# Binding an Aromatic Groove Edged with Charge: Questions and Predictions

What does this site ask of a binder? The target is an Activator of Hsp90 ATPase 1 family protein from Bacteroidota. Its site mixes greasy and aromatic side chains with lysines, histidines and a few acids. A binder has to cover the apolar surface while still giving the polar and charged groups suitable partners.

Every verdict on binding below is a prediction drawn from a score of the modelled interface, and the structures are computed too; nothing here is measured.

Target sequence: MIIRQNNYELRMPNYEFSNHPKRIEKSILIQDSPAKIWEYLTNPDLMKQWMGDPEMNIEVITDWKVGNPFGIKGFHHLQFENKGTILQFEPEKIFQYEYLSSMSNLADTPENHTMITFNLVPKAEKTELIVEAENFPSKIIYKHLEFYWNGTVTLLKNLIEKDSLQDI

Starting binder sequence: DEERFERLTESLLRRFKEAKKKGDKEKMEEVLIEFYDVSNDYLKSTGSSDETVRKFFSSPEFRFFFAISLLNFDFFFFF

How does the starting binder sit? In the model, its helix 2 lies along target residues I140, K143, H144 and F147. Helix 3 reaches F147, L155 and N158, and the phenylalanine-rich tail runs past Y99, S101 and M103. This design is the first baseline. A mutant replaces it only if it is predicted to bind better.

## Y to L at position 36, F to Q at position 57

State whether Y to L at position 36 with F to Q at position 57 is predicted to be favourable or unfavourable for binding.

Prediction: Unfavourable. The baseline stays. On helix 2, binder Y36 packs against target K143, H144 and F147 and hydrogen-bonds to H144. On helix 3, binder F57 packs on F147. The mutant has no pose the model trusts, so its new contacts are unknown. A likely reason is that both mutations remove an aromatic ring from around F147.

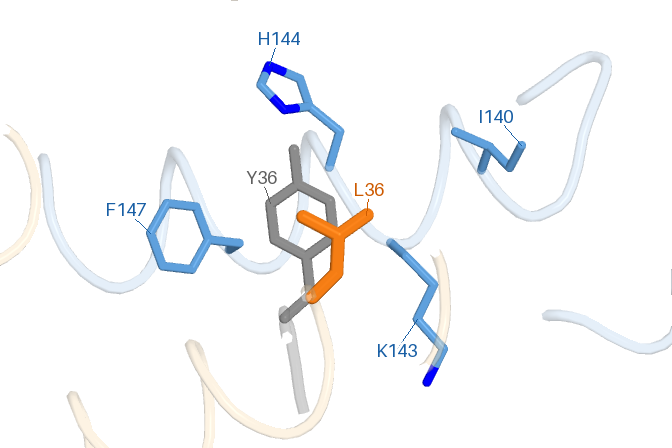
Close-up of Y to L at position 36, with the old side chain gray, the new one orange and target residues I140, K143, H144 and F147 blue. The close-ups each come from a single predicted structure, whose polar contacts are dashed; the discussion ignores those that don't recur across predictions.

## E to W at position 29, L to W at position 32

How would you characterise the predicted impact of E to W at position 29 and L to W at position 32 on the bound state?

Prediction: The bound state is destabilised, and the baseline is kept. Both residues sit on helix 2 and pack on target I140. The mutant's pose is too uncertain to read. Perhaps two large tryptophans are more bulk than the space around one isoleucine can take.

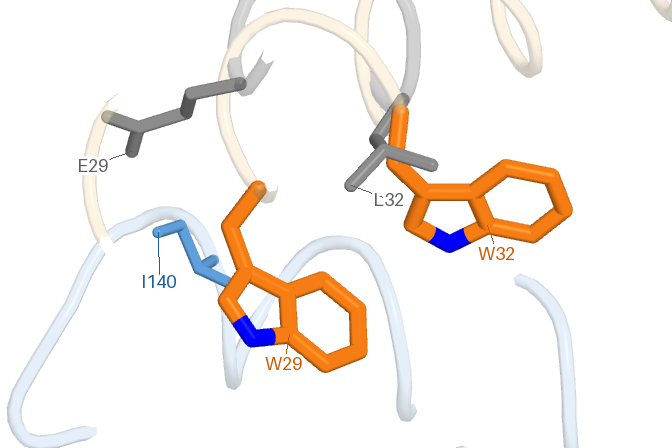
Close-up of E to W at position 29 and L to W at position 32, with target I140.

## S to N at position 48, A to R at position 67, L to I at position 70, L to Q at position 71

I would like to ask, if you don't mind, whether this set of four mutations, S48 to N, A67 to R, L70 to I and L71 to Q, is bad news for the binder's predicted binding.

Prediction: No, it's good news, and this mutant becomes the baseline. In the loop before helix 3, S48 only packs on target T154. N48 keeps that contact and adds side-chain hydrogen bonds to T154 and to the backbone of N150. On helix 4, I70 now packs on L78 and M103, while positions 67 and 71 have no steady contact before or after. Asparagine's amide probably suits this polar spot, but the four mutations are not tested apart.

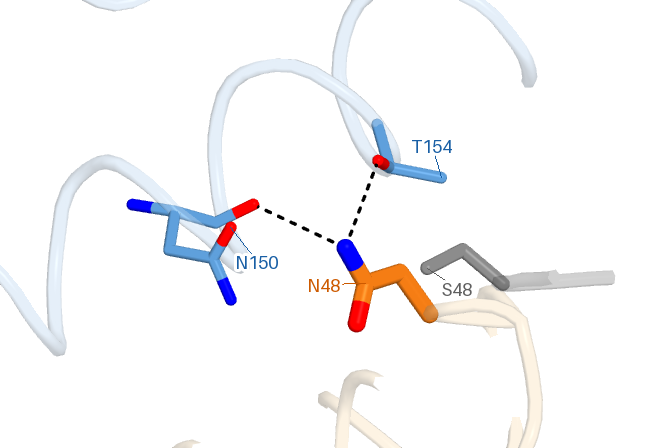
Close-up of S to N at position 48, with target N150 and T154.

## I to K at position 33, F to Y at position 73

Is it true, as my colleague thinks, that the mutant with I to K at position 33 and F to Y at position 73 is predicted to bind the target more poorly than the baseline? I would value your opinion.

Prediction: Yes, your colleague is right, and the drop is large. The baseline stands. Binder I33, on helix 2, packs on target K139, I140 and K143; F73, near the tail, has no steady contact. No reliable pose emerges for the mutant. Lysine probably fares badly here because it sets a positive charge beside two target lysines.

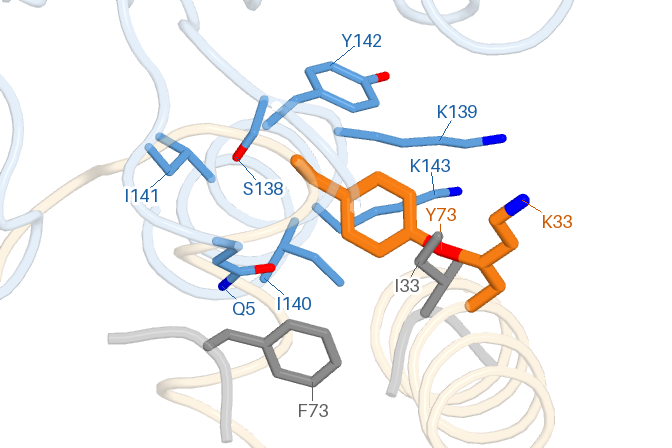
Close-up of I to K at position 33 and F to Y at position 73, laid onto the earlier design's pose, with target residues including K139, I140 and K143.

## K to Q at position 25, Y to N at position 36, N to S at position 40, F to T at position 73

Estimate whether K25 to Q, Y36 to N, N40 to S and F73 to T together improve, impair or maintain predicted binding.

Prediction: Likely impair, and by a wide margin; the baseline is unchanged. Binder Y36 has the packing and hydrogen bond described above, and N40, one turn further along helix 2, hydrogen-bonds to target E146 and N150. K25 only grazes N7, and F73 touches nothing steadily. The mutant's pose can't be trusted. Loss of the tyrosine ring is a plausible cause, though the shared result can't be divided.

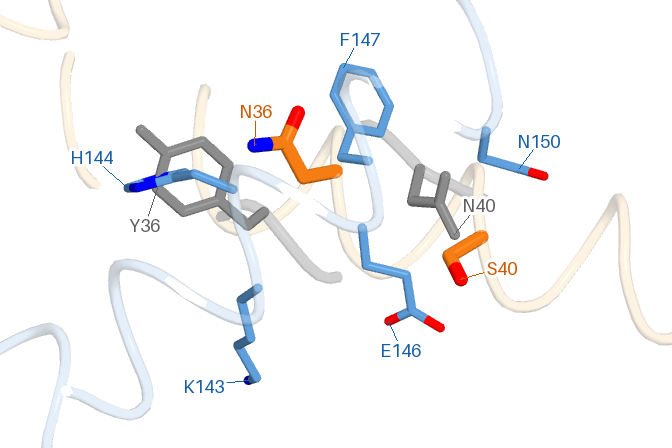
Close-up of Y to N at position 36 and N to S at position 40, with target K143, H144, E146, F147 and N150.

## Y to V at position 36, F to Y at position 75

Does Y to V at position 36 with F to Y at position 75 strengthen how the binder is predicted to hold onto the target?

Prediction: No, binding gets much weaker, and the baseline remains. Valine can neither stack like Y36 nor hydrogen-bond to target H144 through its side chain. In the tail, F75 packs on S104 and I140 and pairs backbone to backbone with M103. With no dependable pose, the part played by the tail mutation stays open.

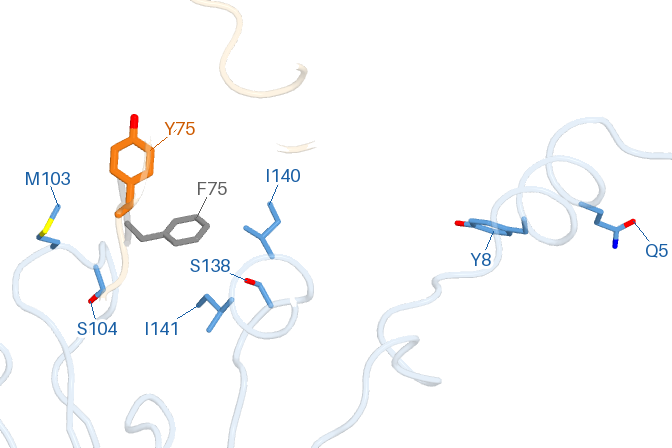
Close-up of F to Y at position 75, with target residues including M103, S104 and I140.

## E to D at position 29, Y to I at position 36

State whether E to D at position 29 with Y to I at position 36 is predicted to be favourable or unfavourable for binding.

Prediction: Unfavourable, strongly so. The baseline holds. E29 packs on target I140, and aspartate keeps its charge but is shorter. Isoleucine keeps some greasy bulk at position 36 but loses the ring and the hydroxyl that serve K143, H144 and F147. That loss may matter more, but the model offers no firm pose to check.

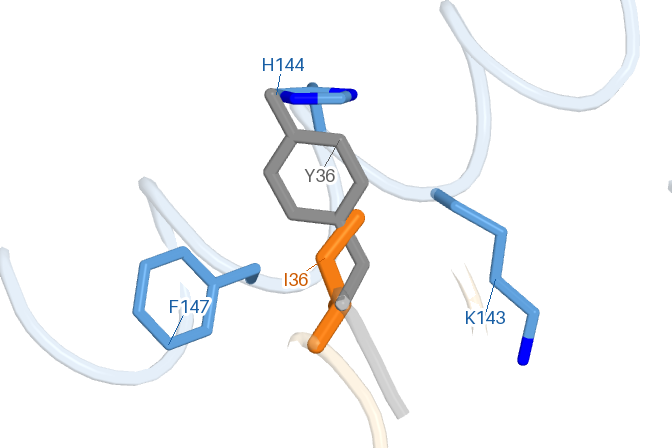
Close-up of Y to I at position 36, with target K143, H144 and F147.

## F to T at position 66, I to V at position 70

How would you characterise the predicted impact of F to T at position 66 and I to V at position 70 on the bound state?

Prediction: The bound state is essentially unaltered, so the baseline is not replaced. On helix 4, F66 packs on target H76, H77 and M103; T66 packs only on H76 but hydrogen-bonds to H76 and H77. V70 keeps the contacts with L78 and M103. Elsewhere, N48 loses its hydrogen bonds while N40 and F62 gain packing on F147. Gains and losses seem to offset each other.

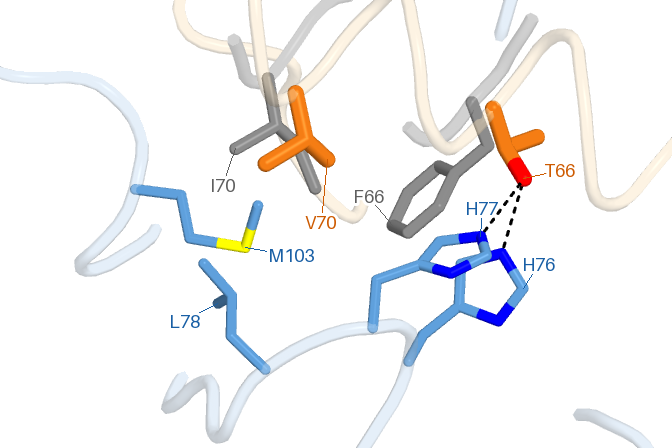
Close-up of F to T at position 66 and I to V at position 70, with target H76, H77, L78 and M103.

## K to L at position 25, E to D at position 29

I would like to ask, if you don't mind, whether K to L at position 25 with E to D at position 29 is bad news for the binder's predicted binding.

Prediction: Yes, it's bad news, and the baseline stays put. Yet D29 still packs on target I140 and gains a salt bridge with R11, while L25 gives up only a faint touch on N7. Away from the mutations, N48 loses its hydrogen bonds to N150 and T154, and F57 loses Y148. These contacts don't settle why the mutant falls behind.

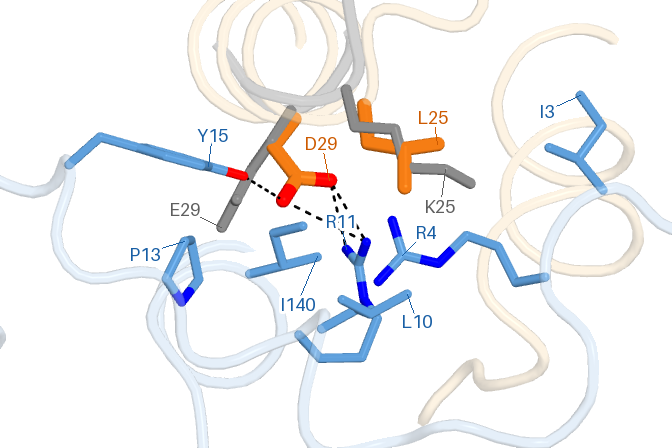
Close-up of E to D at position 29 and K to L at position 25, with target residues including R11 and I140.

## F to Y at position 57, F to N at position 66, F to L at position 76, F to I at position 77

Is it true, as my colleague thinks, that the mutant with F57 to Y, F66 to N, F76 to L and F77 to I is predicted to bind more poorly than the baseline? I would value your opinion.

Prediction: Yes, your colleague is right; the baseline survives. Y57 leaves target F147 and Y148 for G151. N66 trades packing on H76, H77 and M103 for a hydrogen bond to H76. In the tail, L76 loses its backbone hydrogen bonds to S101 and M103, while I77 keeps its own to H144 but not the packing. Reduced aromatic packing probably contributes, with no single mutation to blame.

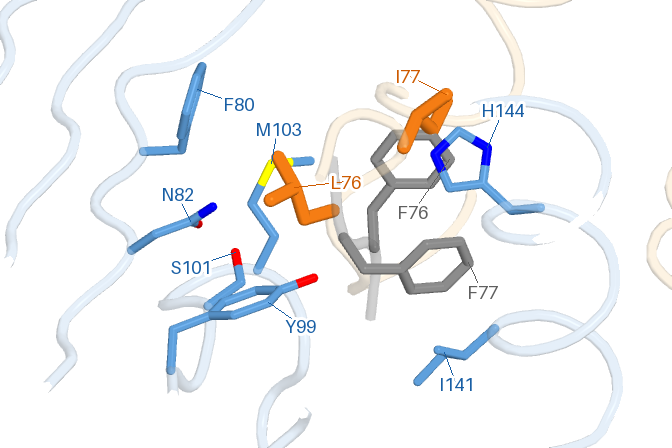
Close-up of F to L at position 76 and F to I at position 77, with target residues including S101, M103 and H144.

## Y to R at position 36, F to K at position 79

Estimate whether Y to R at position 36 with F to K at position 79 improves, impairs or maintains predicted binding.

Prediction: Likely impairs, and severely. The baseline is retained. Binder F79, the last residue, packs on target M51, I72, F80 and Y148, a greasy setting that probably suits lysine's charge poorly. R36 likewise puts a positive charge near K143. The mutant has no credible pose, so the two effects can't be separated.

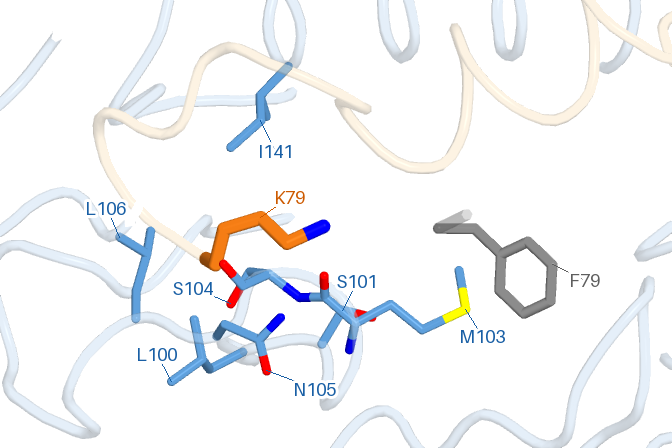
Close-up of F to K at position 79, laid onto the earlier design's pose, with target residues including S101, M103 and I141.

## R to W at position 67, F to G at position 77

Does R to W at position 67 with F to G at position 77 strengthen how the binder is predicted to hold onto the target?

Prediction: Yes, it strengthens binding by a large margin, and this mutant is the new baseline. On helix 4, R67 has no steady contact, whereas W67 packs on target H77. In the tail, G77 gives up side-chain packing on H144 but keeps the backbone hydrogen bond to it. F57 also shifts from F147 towards M51 and G52. The added aromatic surface may help, but the pair shares the credit.

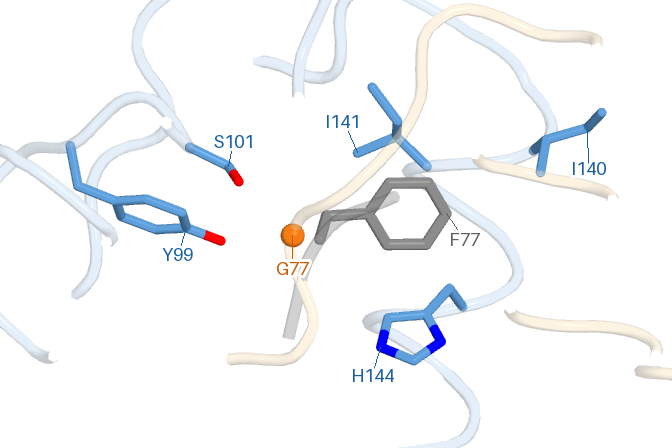
Close-up of F to G at position 77, with target Y99, S101, I140, I141 and H144.

## R to K at position 54, F to T at position 57

State whether R to K at position 54 with F to T at position 57 is predicted to be favourable or unfavourable for binding.

Prediction: Unfavourable, by a wide margin, so the baseline stands. On helix 3, R54 hydrogen-bonds to the backbone of target Q49 and packs on L155; K54 just brushes L155. F57 packs on M51, G52, D53, Y148 and L155, but T57 makes only slight contact with D53 and H76. Threonine is probably too small to cover that surface.

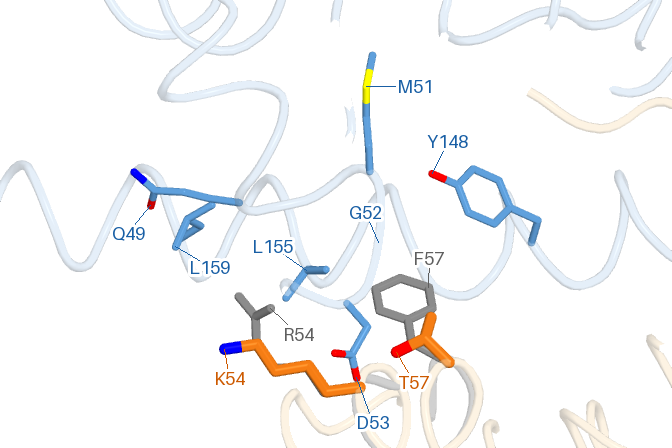
Close-up of F to T at position 57 and R to K at position 54, with target residues including Q49, M51, Y148 and L155.

## L to Y at position 32, Y to R at position 36, D to F at position 37, G to N at position 77

How would you characterise the predicted impact of L32 to Y, Y36 to R, D37 to F and G77 to N on the bound state?

Prediction: The bound state is heavily destabilised, and the baseline remains. D37, on helix 2, forms a salt bridge with target K143, which phenylalanine cannot do. R36 adds positive charge near the same lysine, so a poorer charge match is a fair inference. L32 packs on I140, and G77 bonds through its backbone to H144. No trustworthy pose shows what replaces these contacts.

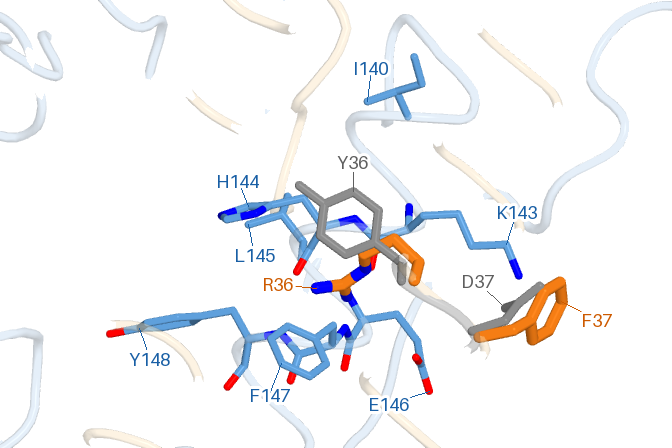
Close-up of Y to R at position 36 and D to F at position 37, laid onto the earlier design's pose, with target residues including K143, H144 and F147.

## R to Y at position 63, W to H at position 67, F to T at position 75, G to W at position 77

I would like to ask, if you don't mind, whether R63 to Y, W67 to H, F75 to T and G77 to W together are bad news for the binder's predicted binding.

Prediction: No, neither good nor bad; the baseline is kept. Y63 loses the salt bridge with target E55 but still packs on H77. H67 loses steady contact, and T75 keeps I140 but not I141 or H144. W77 retains the backbone hydrogen bond to H144. The contacts look poorer, and they don't explain why binding holds level.

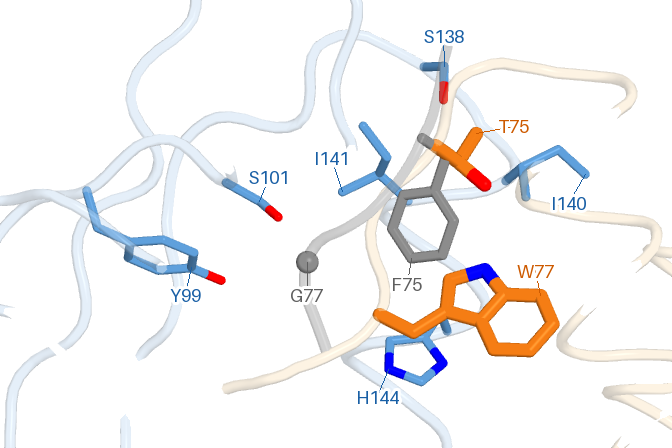
Close-up of G to W at position 77 and F to T at position 75, with target residues including I140, I141 and H144.

## I to H at position 33, F to W at position 76

Is it true, as my colleague thinks, that the mutant with I to H at position 33 and F to W at position 76 is predicted to bind more poorly than the baseline? I would value your opinion.

Prediction: Yes, your colleague is right, and the gap is large. The baseline is unchanged. I33 packs on target K139 and K143, and F76 packs on S101 with a backbone hydrogen bond to it. Histidine is more polar than isoleucine, which may weaken the helix 2 contact, but the mutant's pose is too unsure to confirm this.

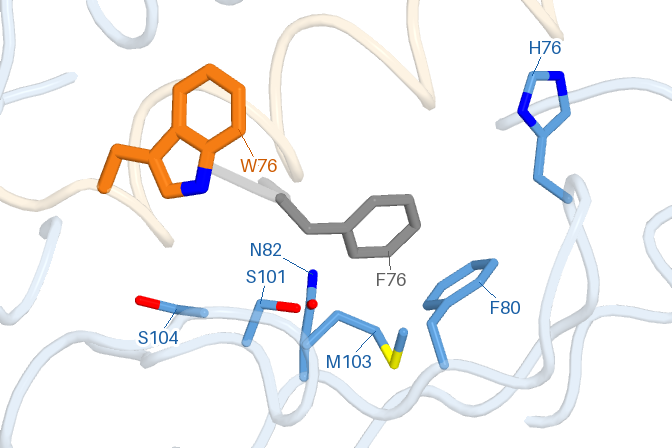
Close-up of F to W at position 76, laid onto the earlier design's pose, with target residues including S101 and M103.

## The best design overall

Which design ends up ahead? It is the mutant with W67 and G77, which also carries N48, I70 and Q71. It is predicted to bind far better than the starting binder.

Final binder sequence: DEERFERLTESLLRRFKEAKKKGDKEKMEEVLIEFYDVSNDYLKSTGNSDETVRKFFSSPEFRFFFWISIQNFDFFGFF

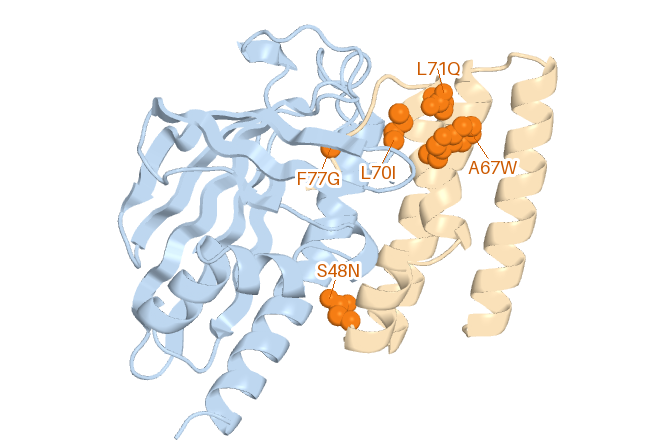
The whole final complex, with the target pale blue, the binder pale orange and the side chains that differ from the start as orange spheres.

## What this target wants from a binder

Which positions carry the interface? On helix 2, the predictions favour Y36 against K143, H144 and F147: every mutant that replaces it loses, though always with other mutations present. They also favour a greasy I33, an acid at D37 facing K143, and N40 near E146 and N150. On helix 3, F57 looks best left as phenylalanine, since Q, Y and T all appear in losing mutants.

Where is there room to change? N48 adds polar contacts within a winning set. Position 77 seems to need its backbone more than a large side chain: glycine is in the best design, and tryptophan appears in a comparable one. W67 comes with a large gain, yet a mutant without it holds level, so its own worth is uncertain. Position 66 accepts threonine alongside V70.

What should be avoided? The predictions speak against tryptophans crowding I140, positive charge beside K139 and K143, and lysine in place of F79, with the caution that these mutations were all tested in company.